Scientist: The target is a DUF4402 domain-containing protein from Cetobacterium.

Target sequence: MKKLLSLLFVLGSVSMLANEVSTLPADADPAFCFTNPCSAETSFDVKVKVPEQLVITAGDVDLGLWCGDKDVDKSIPIHHTIKGEANTKVNVGFKYGGKLAFIKNGEKFSAFGGQVTHKTGYVDLDENGAGTGGIDVHVDQLLVPGKLIPGHEYKATATLVASYDTSSFIDPL

Starting minibinder: SEAQFNNRIQYAIDVSYAAIDQLAGPGGKLEVERDRDGDYFEVKMKKRSPDGKKYTVTAEVYKDEIKIDVDPEESDDN

Here is the predicted structure of the unmutated complex.
Amino acid sequence: MKKLLSLLFVLGSVSMLANEVSTLPADADPAFCFTNPCSAETSFDVKVKVPEQLVITAGDVDLGLWCGDKDVDKSIPIHHTIKGEANTKVNVGFKYGGKLAFIKNGEKFSAFGGQVTHKTGYVDLDENGAGTGGIDVHVDQLLVPGKLIPGHEYKATATLVASYDTSSFIDPL
Amino acid sequence: SEAQFNNRIQYAIDVSYAAIDQLAGPGGKLEVERDRDGDYFEVKMKKRSPDGKKYTVTAEVYKDEIKIDVDPEESDDN
Repeated sequence: MKKLLSLLFVLGSVSMLANEVSTLPADADPAFCFTNPCSAETSFDVKVKVPEQLVITAGDVDLGLWCGDKDVDKSIPIHHTIKGEANTKVNVGFKYGGKLAFIKNGEKFSAFGGQVTHKTGYVDLDENGAGTGGIDVHVDQLLVPGKLIPGHEYKATATLVASYDTSSFIDPL
Repeated sequence: SEAQFNNRIQYAIDVSYAAIDQLAGPGGKLEVERDRDGDYFEVKMKKRSPDGKKYTVTAEVYKDEIKIDVDPEESDDN
């Protein structure tokens, strides 16, 4: 094995000066005779990466006009975008289990409820680290107080939460 | 059933958290009081927003009904 008799050794990557192993005979032809024939060594890299910071954004949803006489169910196929580590899975959910409180700003009012649900509960990020998702929105007619005020807008705030699915990450519990 | 009642309790708690968080915004101290008596449950949440206005959300859960009331209290100017 001629290149091994020259033996590893042109390790020759000057970029590795700080990490050079103490095996000293480079395996240039005249120098390799200093190697111990009863031993050998090799090196390999061990690497780990911290994933890219997740960023999630979402647009507002306007359900439009409602008479308060029936439940509302809406499916919104694109509501948010995620950026992060390419080719990963991101779990997505909502604070407070996705419950909504529809309230009139600044005044005493009997709130009515609703629910947002992420369509899949996750988003797969593509090779660019990007992904999109959708939501389902429900407004509960049965919890509407008897005093909806004509001409008034009622608002609920939903908070999306995203986290990497780490089931394939290094850390087998 | 008891399971349906417990689901209504959890619903009322979650909606009340969402309401008080929306009304009072970030910061401040949230106070939560809960009470259960037989087929009745109540949660009351109070939080003061950064502008000093205090908000109260009261959810009352009955056997067949939920009532959730939002009440912005006047600022204490003292």

Colleague: All structures and outcomes here are computed predictions, with no experimental confirmation.

Scientist: On the binder's first helix, Tyr17 rests on target Tyr96 and Ala18 grazes target Tyr96, Lys99 and Ala101. On its fourth strand, Asp69 hydrogen-bonds to target Ser110. Would Y17M/A18M/D69T make a poorer binder?

Colleague: Yes, it is predicted to be poorer than the parent, our best design so far. It has no reliable placement on the target, so new contacts cannot tell us why.

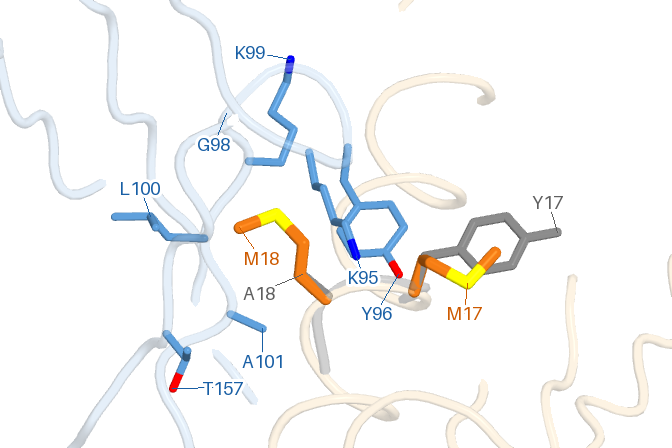
A18M and Y17M on the parent's pose near target Tyr96, Lys99 and Ala101, with old side chains gray, new ones orange and target residues blue. In every panel, a dashed line is a polar contact in that particular model; some don't hold up in repeat predictions, and the text doesn't count them.

Scientist: Y17V/I68L replaces the same tyrosine, plus binder loop residue Ile68, whose backbone hydrogen-bonds to that of target Ala111. Describe how this candidate binds compared with the parent.

Colleague: It is expected to bind more weakly, and its position is uncertain. Leucine retains the backbone groups for that bond, so losing the ring against target Tyr96 may matter more.

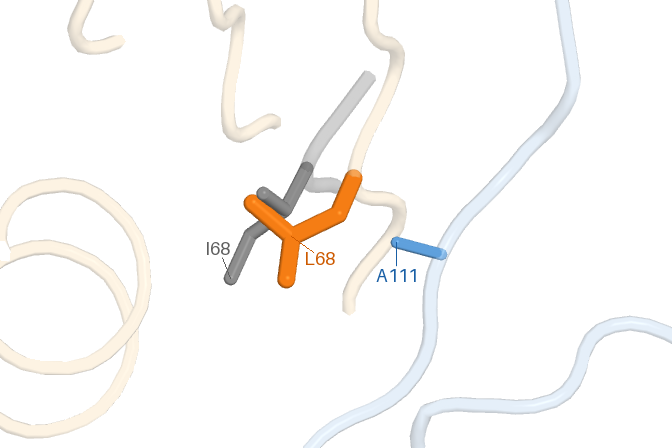
I68L beside target Ala111.

Scientist: The binder's helical Asp14 lies against target Tyr96 and Lys99, while its Asp69 bonds to target Ser110. Following D14E/D69E, how does binding compare?

Colleague: Predicted binding is comparable, and the parent stays. Binder Glu14 forms a salt bridge with target Lys99 but leaves Tyr96. Binder Glu69 loses the hydrogen bond, while neighbouring Val70 gains packing against target Phe109. Gains and losses may cancel.

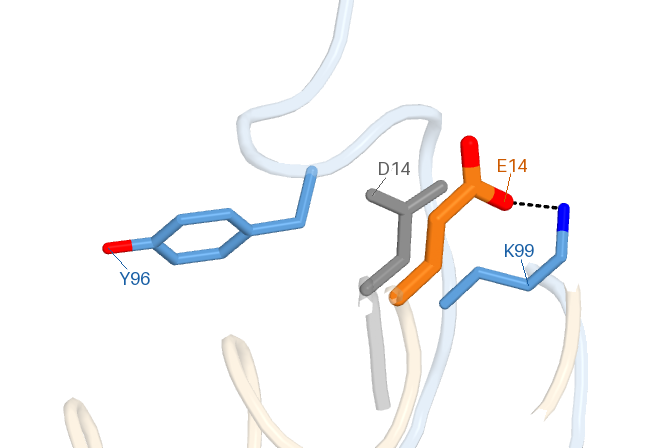
D14E with target Tyr96 and Lys99.

Scientist: Next to Asp14, binder Val15 touches target Lys99 and Ala101. The fourth strand's Pro72 meets target Gly106, Glu107 and Lys108. Should D14E/V15F/P72I go into affinity maturation?

Colleague: Yes; predicted binding improves greatly, making this the parent. Glu14 bridges to target Lys99 and retains Tyr96, Phe15 reaches target Leu100, Ala101, Gly113 and Leu143, and Ile72 covers target Ile103 and Phe109. The binder shifts, giving up hydrogen bonds from residues 68 to 70, while its Tyr11 gains target Asp140 and Leu142 and its Ala18 settles against Tyr96. Burying more nonpolar surface plausibly helps, though no single change can take the credit.

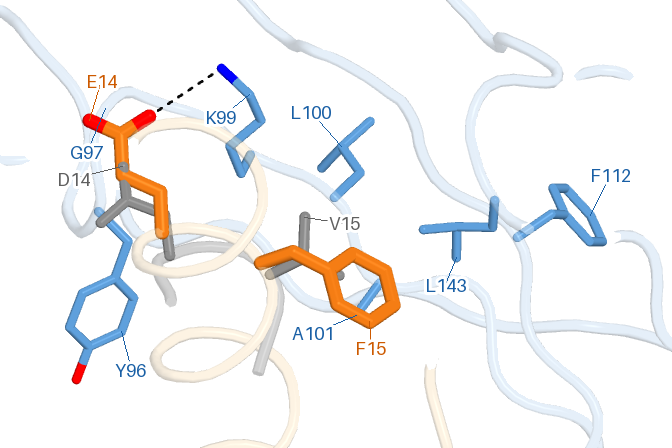
V15F and D14E among target Tyr96, Lys99, Leu100, Ala101 and Leu143.

Scientist: Binder Tyr17 and Ala18 now both touch target Tyr96, and the binder's loop residue Lys67 leans on target Leu142 and Val144. Can you tell me how binding shifts, if at all, with Y17R/A18T/K67E?

Colleague: It shifts sharply downward in the prediction, leaving no dependable bound arrangement. Branched threonine might crowd target Tyr96, but the lost ring and the charge reversal are also suspects.

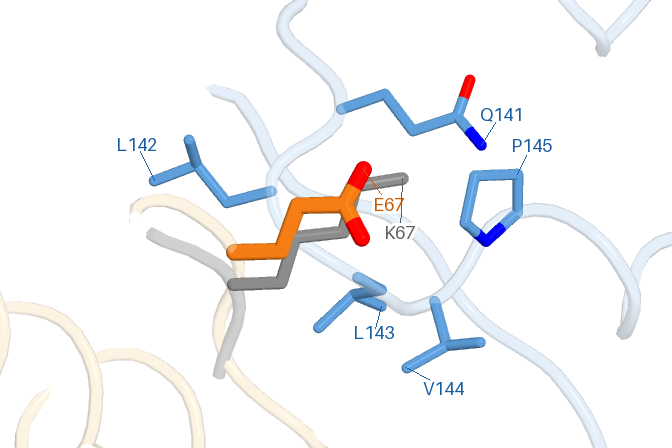
K67E near target Leu142, Leu143 and Val144.

Scientist: Suppose A18L/I72F were present, replacing the alanine against target Tyr96 and the isoleucine over target Ile103 and Phe109. Would the binder be poorer?

Colleague: Yes, much poorer by prediction, with no convincing fit. Both changes stay hydrophobic but add bulk, suggesting that shape matters at one or both sites.

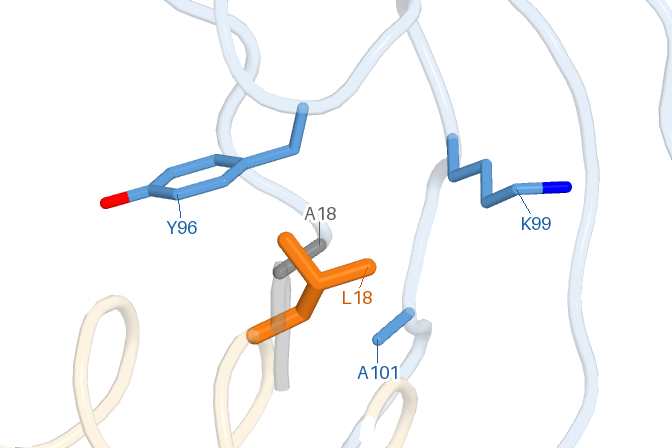
A18L beside target Tyr96, Lys99 and Ala101.

Scientist: E14N/Y17R/R34M alters the glutamate paired with target Lys99, the tyrosine on target Tyr96, and second-strand Arg34, which has no lasting target contact. How does this candidate bind relative to the parent?

Colleague: Modelled binding is weaker. Asn14 and Arg17 keep their positions' packing partners, Met34 stays clear, and binder Asp21 gains a hydrogen bond to target Tyr96. However, neutral asparagine cannot form the salt bridge, and binder Phe15 loses target Leu100. Those losses may explain the decline.

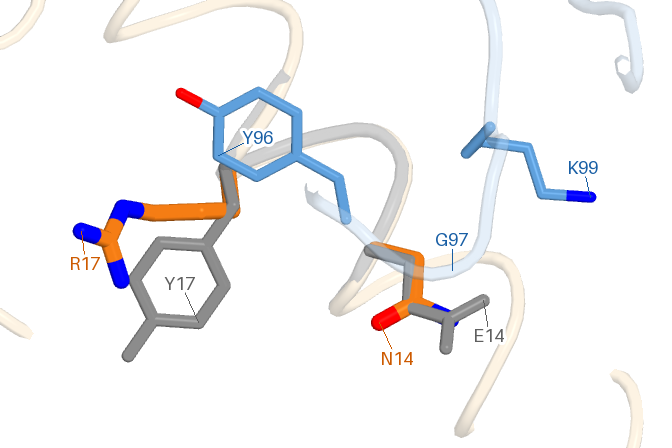
E14N and Y17R with target Tyr96 and Lys99.

Scientist: The binder's helical Tyr11 touches target Lys99, Asp140 and Leu142, hydrogen-bonding to Asp140. Its Asp69 now rests against target Val144. After Y11L/D69N, how does binding compare?

Colleague: It is predicted to be far worse, and the complex is too uncertain to read. Leucine lacks both tyrosine's flat ring and its hydroxyl, a likely cost, although D69N could contribute.

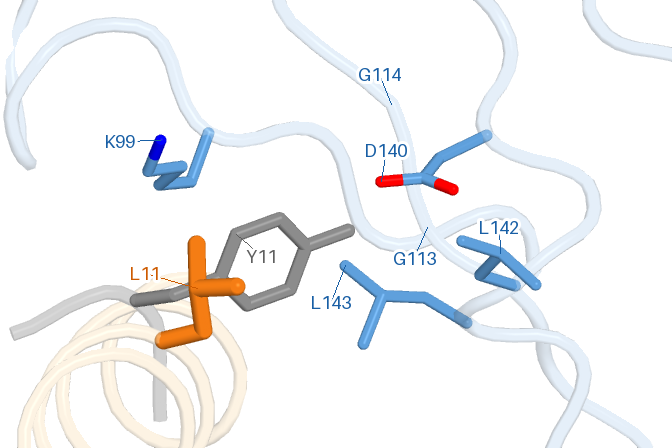
Y11L near target Lys99, Asp140 and Leu142.

Scientist: Further along the helix, Gln22 hydrogen-bonds to the backbone of target Ala101, Lys155 and Thr157. A18M/Q22T/I72Y changes it together with the alanine on target Tyr96 and the isoleucine on target Ile103 and Phe109. Should this set go forward?

Colleague: No; it seems to undermine predicted binding severely, and no clear placement emerges. Threonine may be too short to reach those backbone groups, while the two larger replacements may crowd the interface.

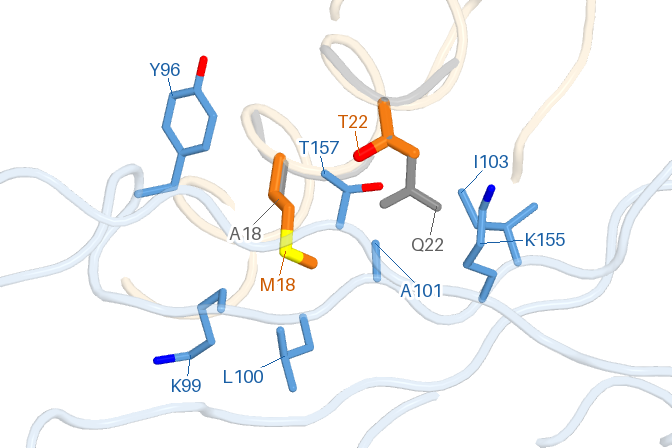
Q22T and A18M on the parent's pose, near target Tyr96, Ala101, Lys155 and Thr157.

Scientist: Glu42, on the binder's second strand, has no consistent target contact, while Asp69 touches target Val144. Does binding shift with E42R/D69E?

Colleague: Computed binding shifts upward, and this candidate becomes the parent. Neither new residue steadily touches the target. Binder Tyr11 gains target Leu143 and binder Asp21 hydrogen-bonds to target Tyr96, while the binder's Lys67 and Ile68 loosen their hold around target Leu142 and Val144. The benefit may be indirect; the contacts do not clearly explain it.

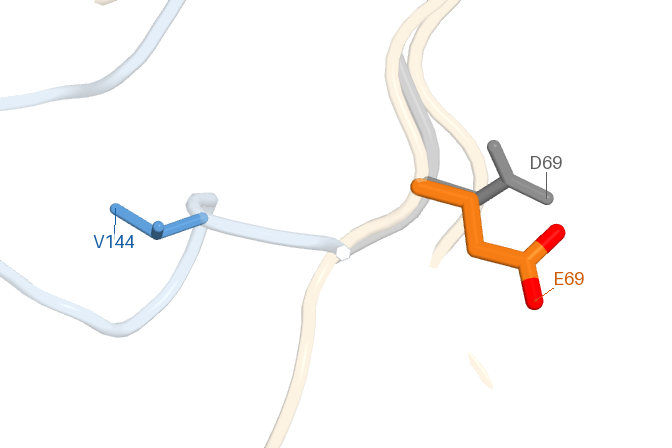
D69E with target Val144.

Scientist: Binder Tyr11 now touches target Lys99 and Leu143 and hydrogen-bonds to Asp140 and the Gly114 backbone. Helical Ala19 skims target Ala101 and Ile103, and Lys67 skims target Leu142. Would Y11D/A19W/K67M give a poorer binder?

Colleague: Yes, a far poorer one is predicted. Asp11 forms a salt bridge with target Lys99 but loses its other partners. Trp19 reaches target Ala101, Ile103, Ala111 and Phe112, while binder Phe15 loses Ala101 and binder Ile72 loses Ile103. Met67 remains peripheral. Tryptophan may be displacing useful packing, and an ion pair may not replace everything tyrosine supplies.

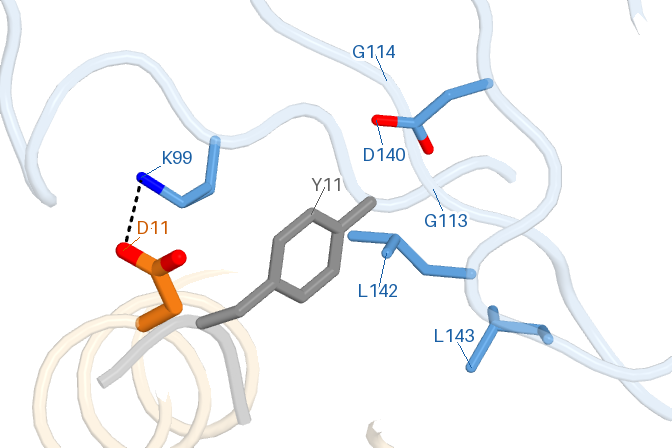
Y11D among target Lys99, Gly114, Asp140 and Leu143.

Scientist: D21T/I72T replaces the helical aspartate bonded to target Tyr96 and the isoleucine covering target Ile103 and Phe109. Describe its binding against the parent's.

Colleague: It is expected to bind much more weakly, with no trustworthy orientation. Threonine is smaller and more polar than isoleucine, so it probably covers that hydrophobic patch poorly. The bond from binder position 21 may also suffer.

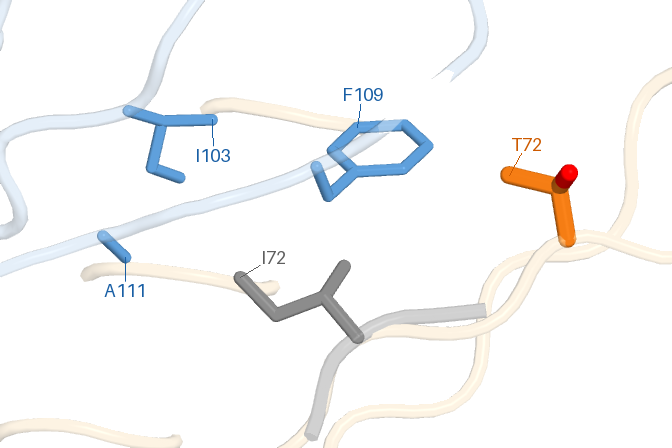
I72T on the parent's pose, beside target Ile103 and Phe109.

Scientist: Binder Glu14 pairs with target Lys99 and, like Ala18, touches target Tyr96. Following E14A/A18K, how does the candidate compare?

Colleague: Its predicted binding is far worse, and its placement is unresolved. Alanine cannot make the salt bridge, and lysine adds a long, positive side chain near target Lys99. Crowding and charge repulsion are both plausible.

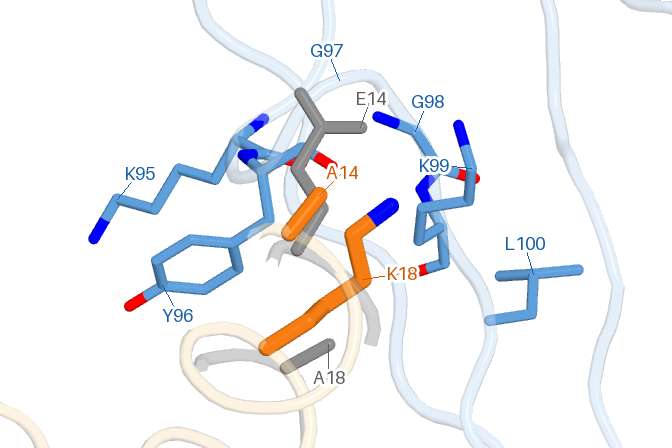
E14A and A18K on the parent's pose, near target Tyr96 and Lys99.

Scientist: Binder Phe15 lies across target Leu100, Ala101, Phe112 and Gly113. Tyr17 meets target Tyr96, and second-strand Lys47 has no stable target partner. Does F15I/Y17R/K47A belong in affinity maturation?

Colleague: No; modelled binding falls steeply. Ile15 touches target Lys99, Leu100 and Ala101 but misses Phe112 and Gly113. Arg17 keeps target Tyr96, Ala47 stays clear, and binder Glu74 loses target Phe109. Isoleucine's shorter reach is a likely cause, though arginine may share the blame.

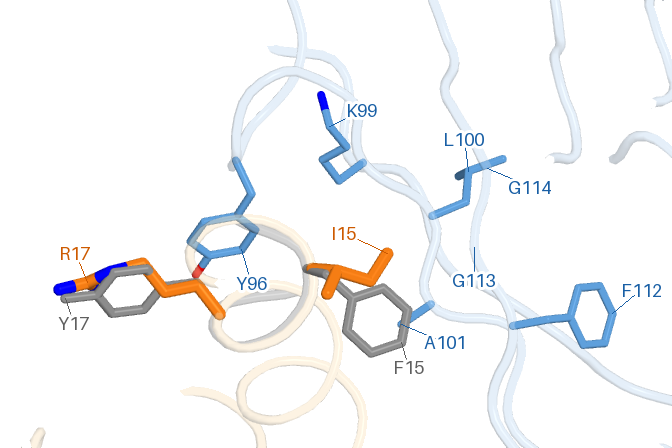
F15I and Y17R with target Tyr96, Leu100, Ala101, Phe112 and Gly113.

Scientist: E14D/F15V/Y17R restores the starting residues at the salt bridge to target Lys99 and the patch around target Ala101, and replaces the tyrosine on target Tyr96. Which way, if any, does binding move?

Colleague: Far downward, according to the prediction, with no secure fit. Shorter side chains at binder positions 14 and 15 may fall short of their partners, but Y17R again prevents a clean attribution.

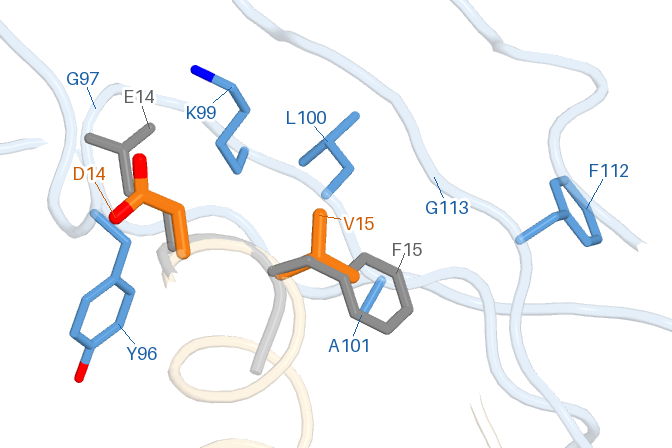
F15V and E14D near target Tyr96, Lys99, Ala101 and Phe112.

Scientist: Suppose A18G/I72M were present, changing the methyl group against target Tyr96 and the branched chain against target Ile103 and Phe109. Would binding be poorer?

Colleague: Yes, it is predicted to be much poorer, and new contacts cannot be trusted. Glycine removes the methyl and tends to destabilize helices, while flexible methionine may fit less snugly than isoleucine.

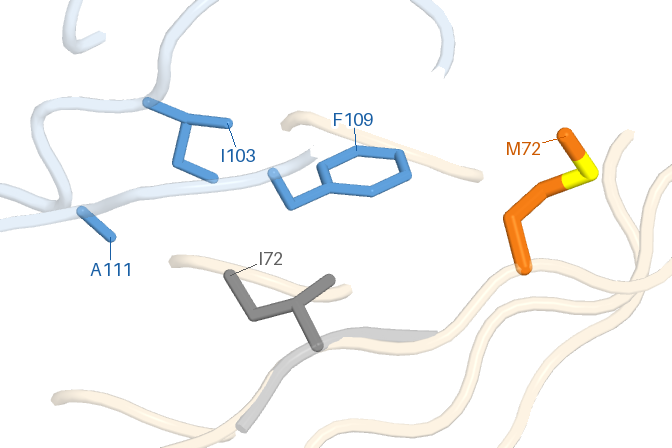
I72M on the parent's pose, with target Ile103, Phe109 and Ala111.

Scientist: F15W/Q22E/I72M changes the ring over target Leu100, Ala101, Phe112 and Gly113, the glutamine bonded to the target backbone at Lys155 and Thr157, and that same isoleucine. How does it bind compared with the parent?

Colleague: Much more weakly, as modelled. Trp15 hydrogen-bonds to the backbone of target Leu100 and Phe112, and binder Ile66 and Val70 gain packing. Yet Glu22 bonds only to target Thr157, Met72 merely brushes target Phe109, and binder Tyr55 and Glu74 lose that ring too. Glutamate lacks glutamine's hydrogen-bond donor, which, together with the disturbed packing around Phe109, may outweigh the gains.

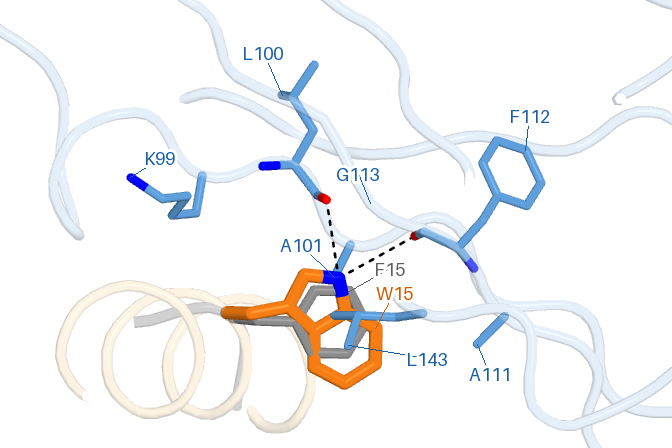
F15W among target Leu100, Ala101, Ala111, Phe112 and Leu143.

Scientist: Which design comes out best overall?

Colleague: The one carrying D14E/V15F/P72I and E42R/D69E. It is predicted to bind far better than the start, with a confidently modelled interface.

Final sequence: SEAQFNNRIQYAIEFSYAAIDQLAGPGGKLEVERDRDGDYFRVKMKKRSPDGKKYTVTAEVYKDEIKIEVDIEESDDN

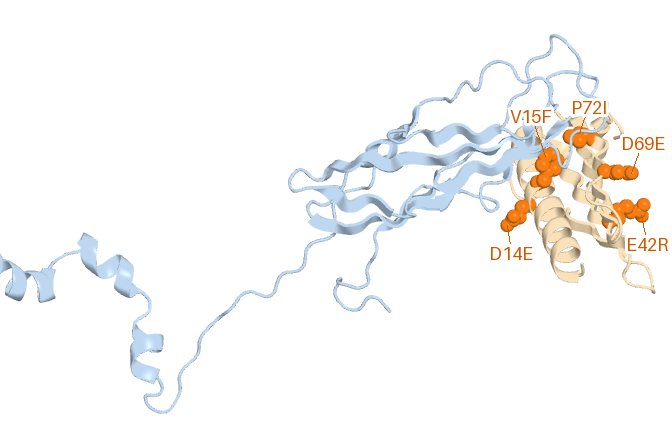
The final complex, with the target pale blue, the binder pale orange and side chains that differ from the start as orange spheres.

Scientist: What does this target want from a binder?

Colleague: The predictions favor a helix that combines aromatic packing with well-placed polar groups. Binder Tyr11 offers a ring to target Lys99 and Leu143 and hydrogen bonds to Asp140 and Gly114. Phe15 spans target Leu100, Ala101, Phe112 and Gly113. Glu14 supplies a negative charge that reaches target Lys99, and Gln22 an amide for the target backbone at Lys155 and Thr157. Tyr17, small Ala18 and Asp21 gather around target Tyr96. Beside the helix, branched, nonpolar Ile72 joins binder Leu23 in covering target Ile103 and Phe109. Arg42 and Glu69 are favored as a pair, without steady contacts of their own.

The predictions disfavor candidates that remove the binder's rings at 11 or 17, neutralize 14, resize 15 or 18, or replace Gln22 or Ile72. Because every candidate combines changes, these preferences remain inferences. They also caution against adding a bulky residue or a new bond at the expense of the packing already in place.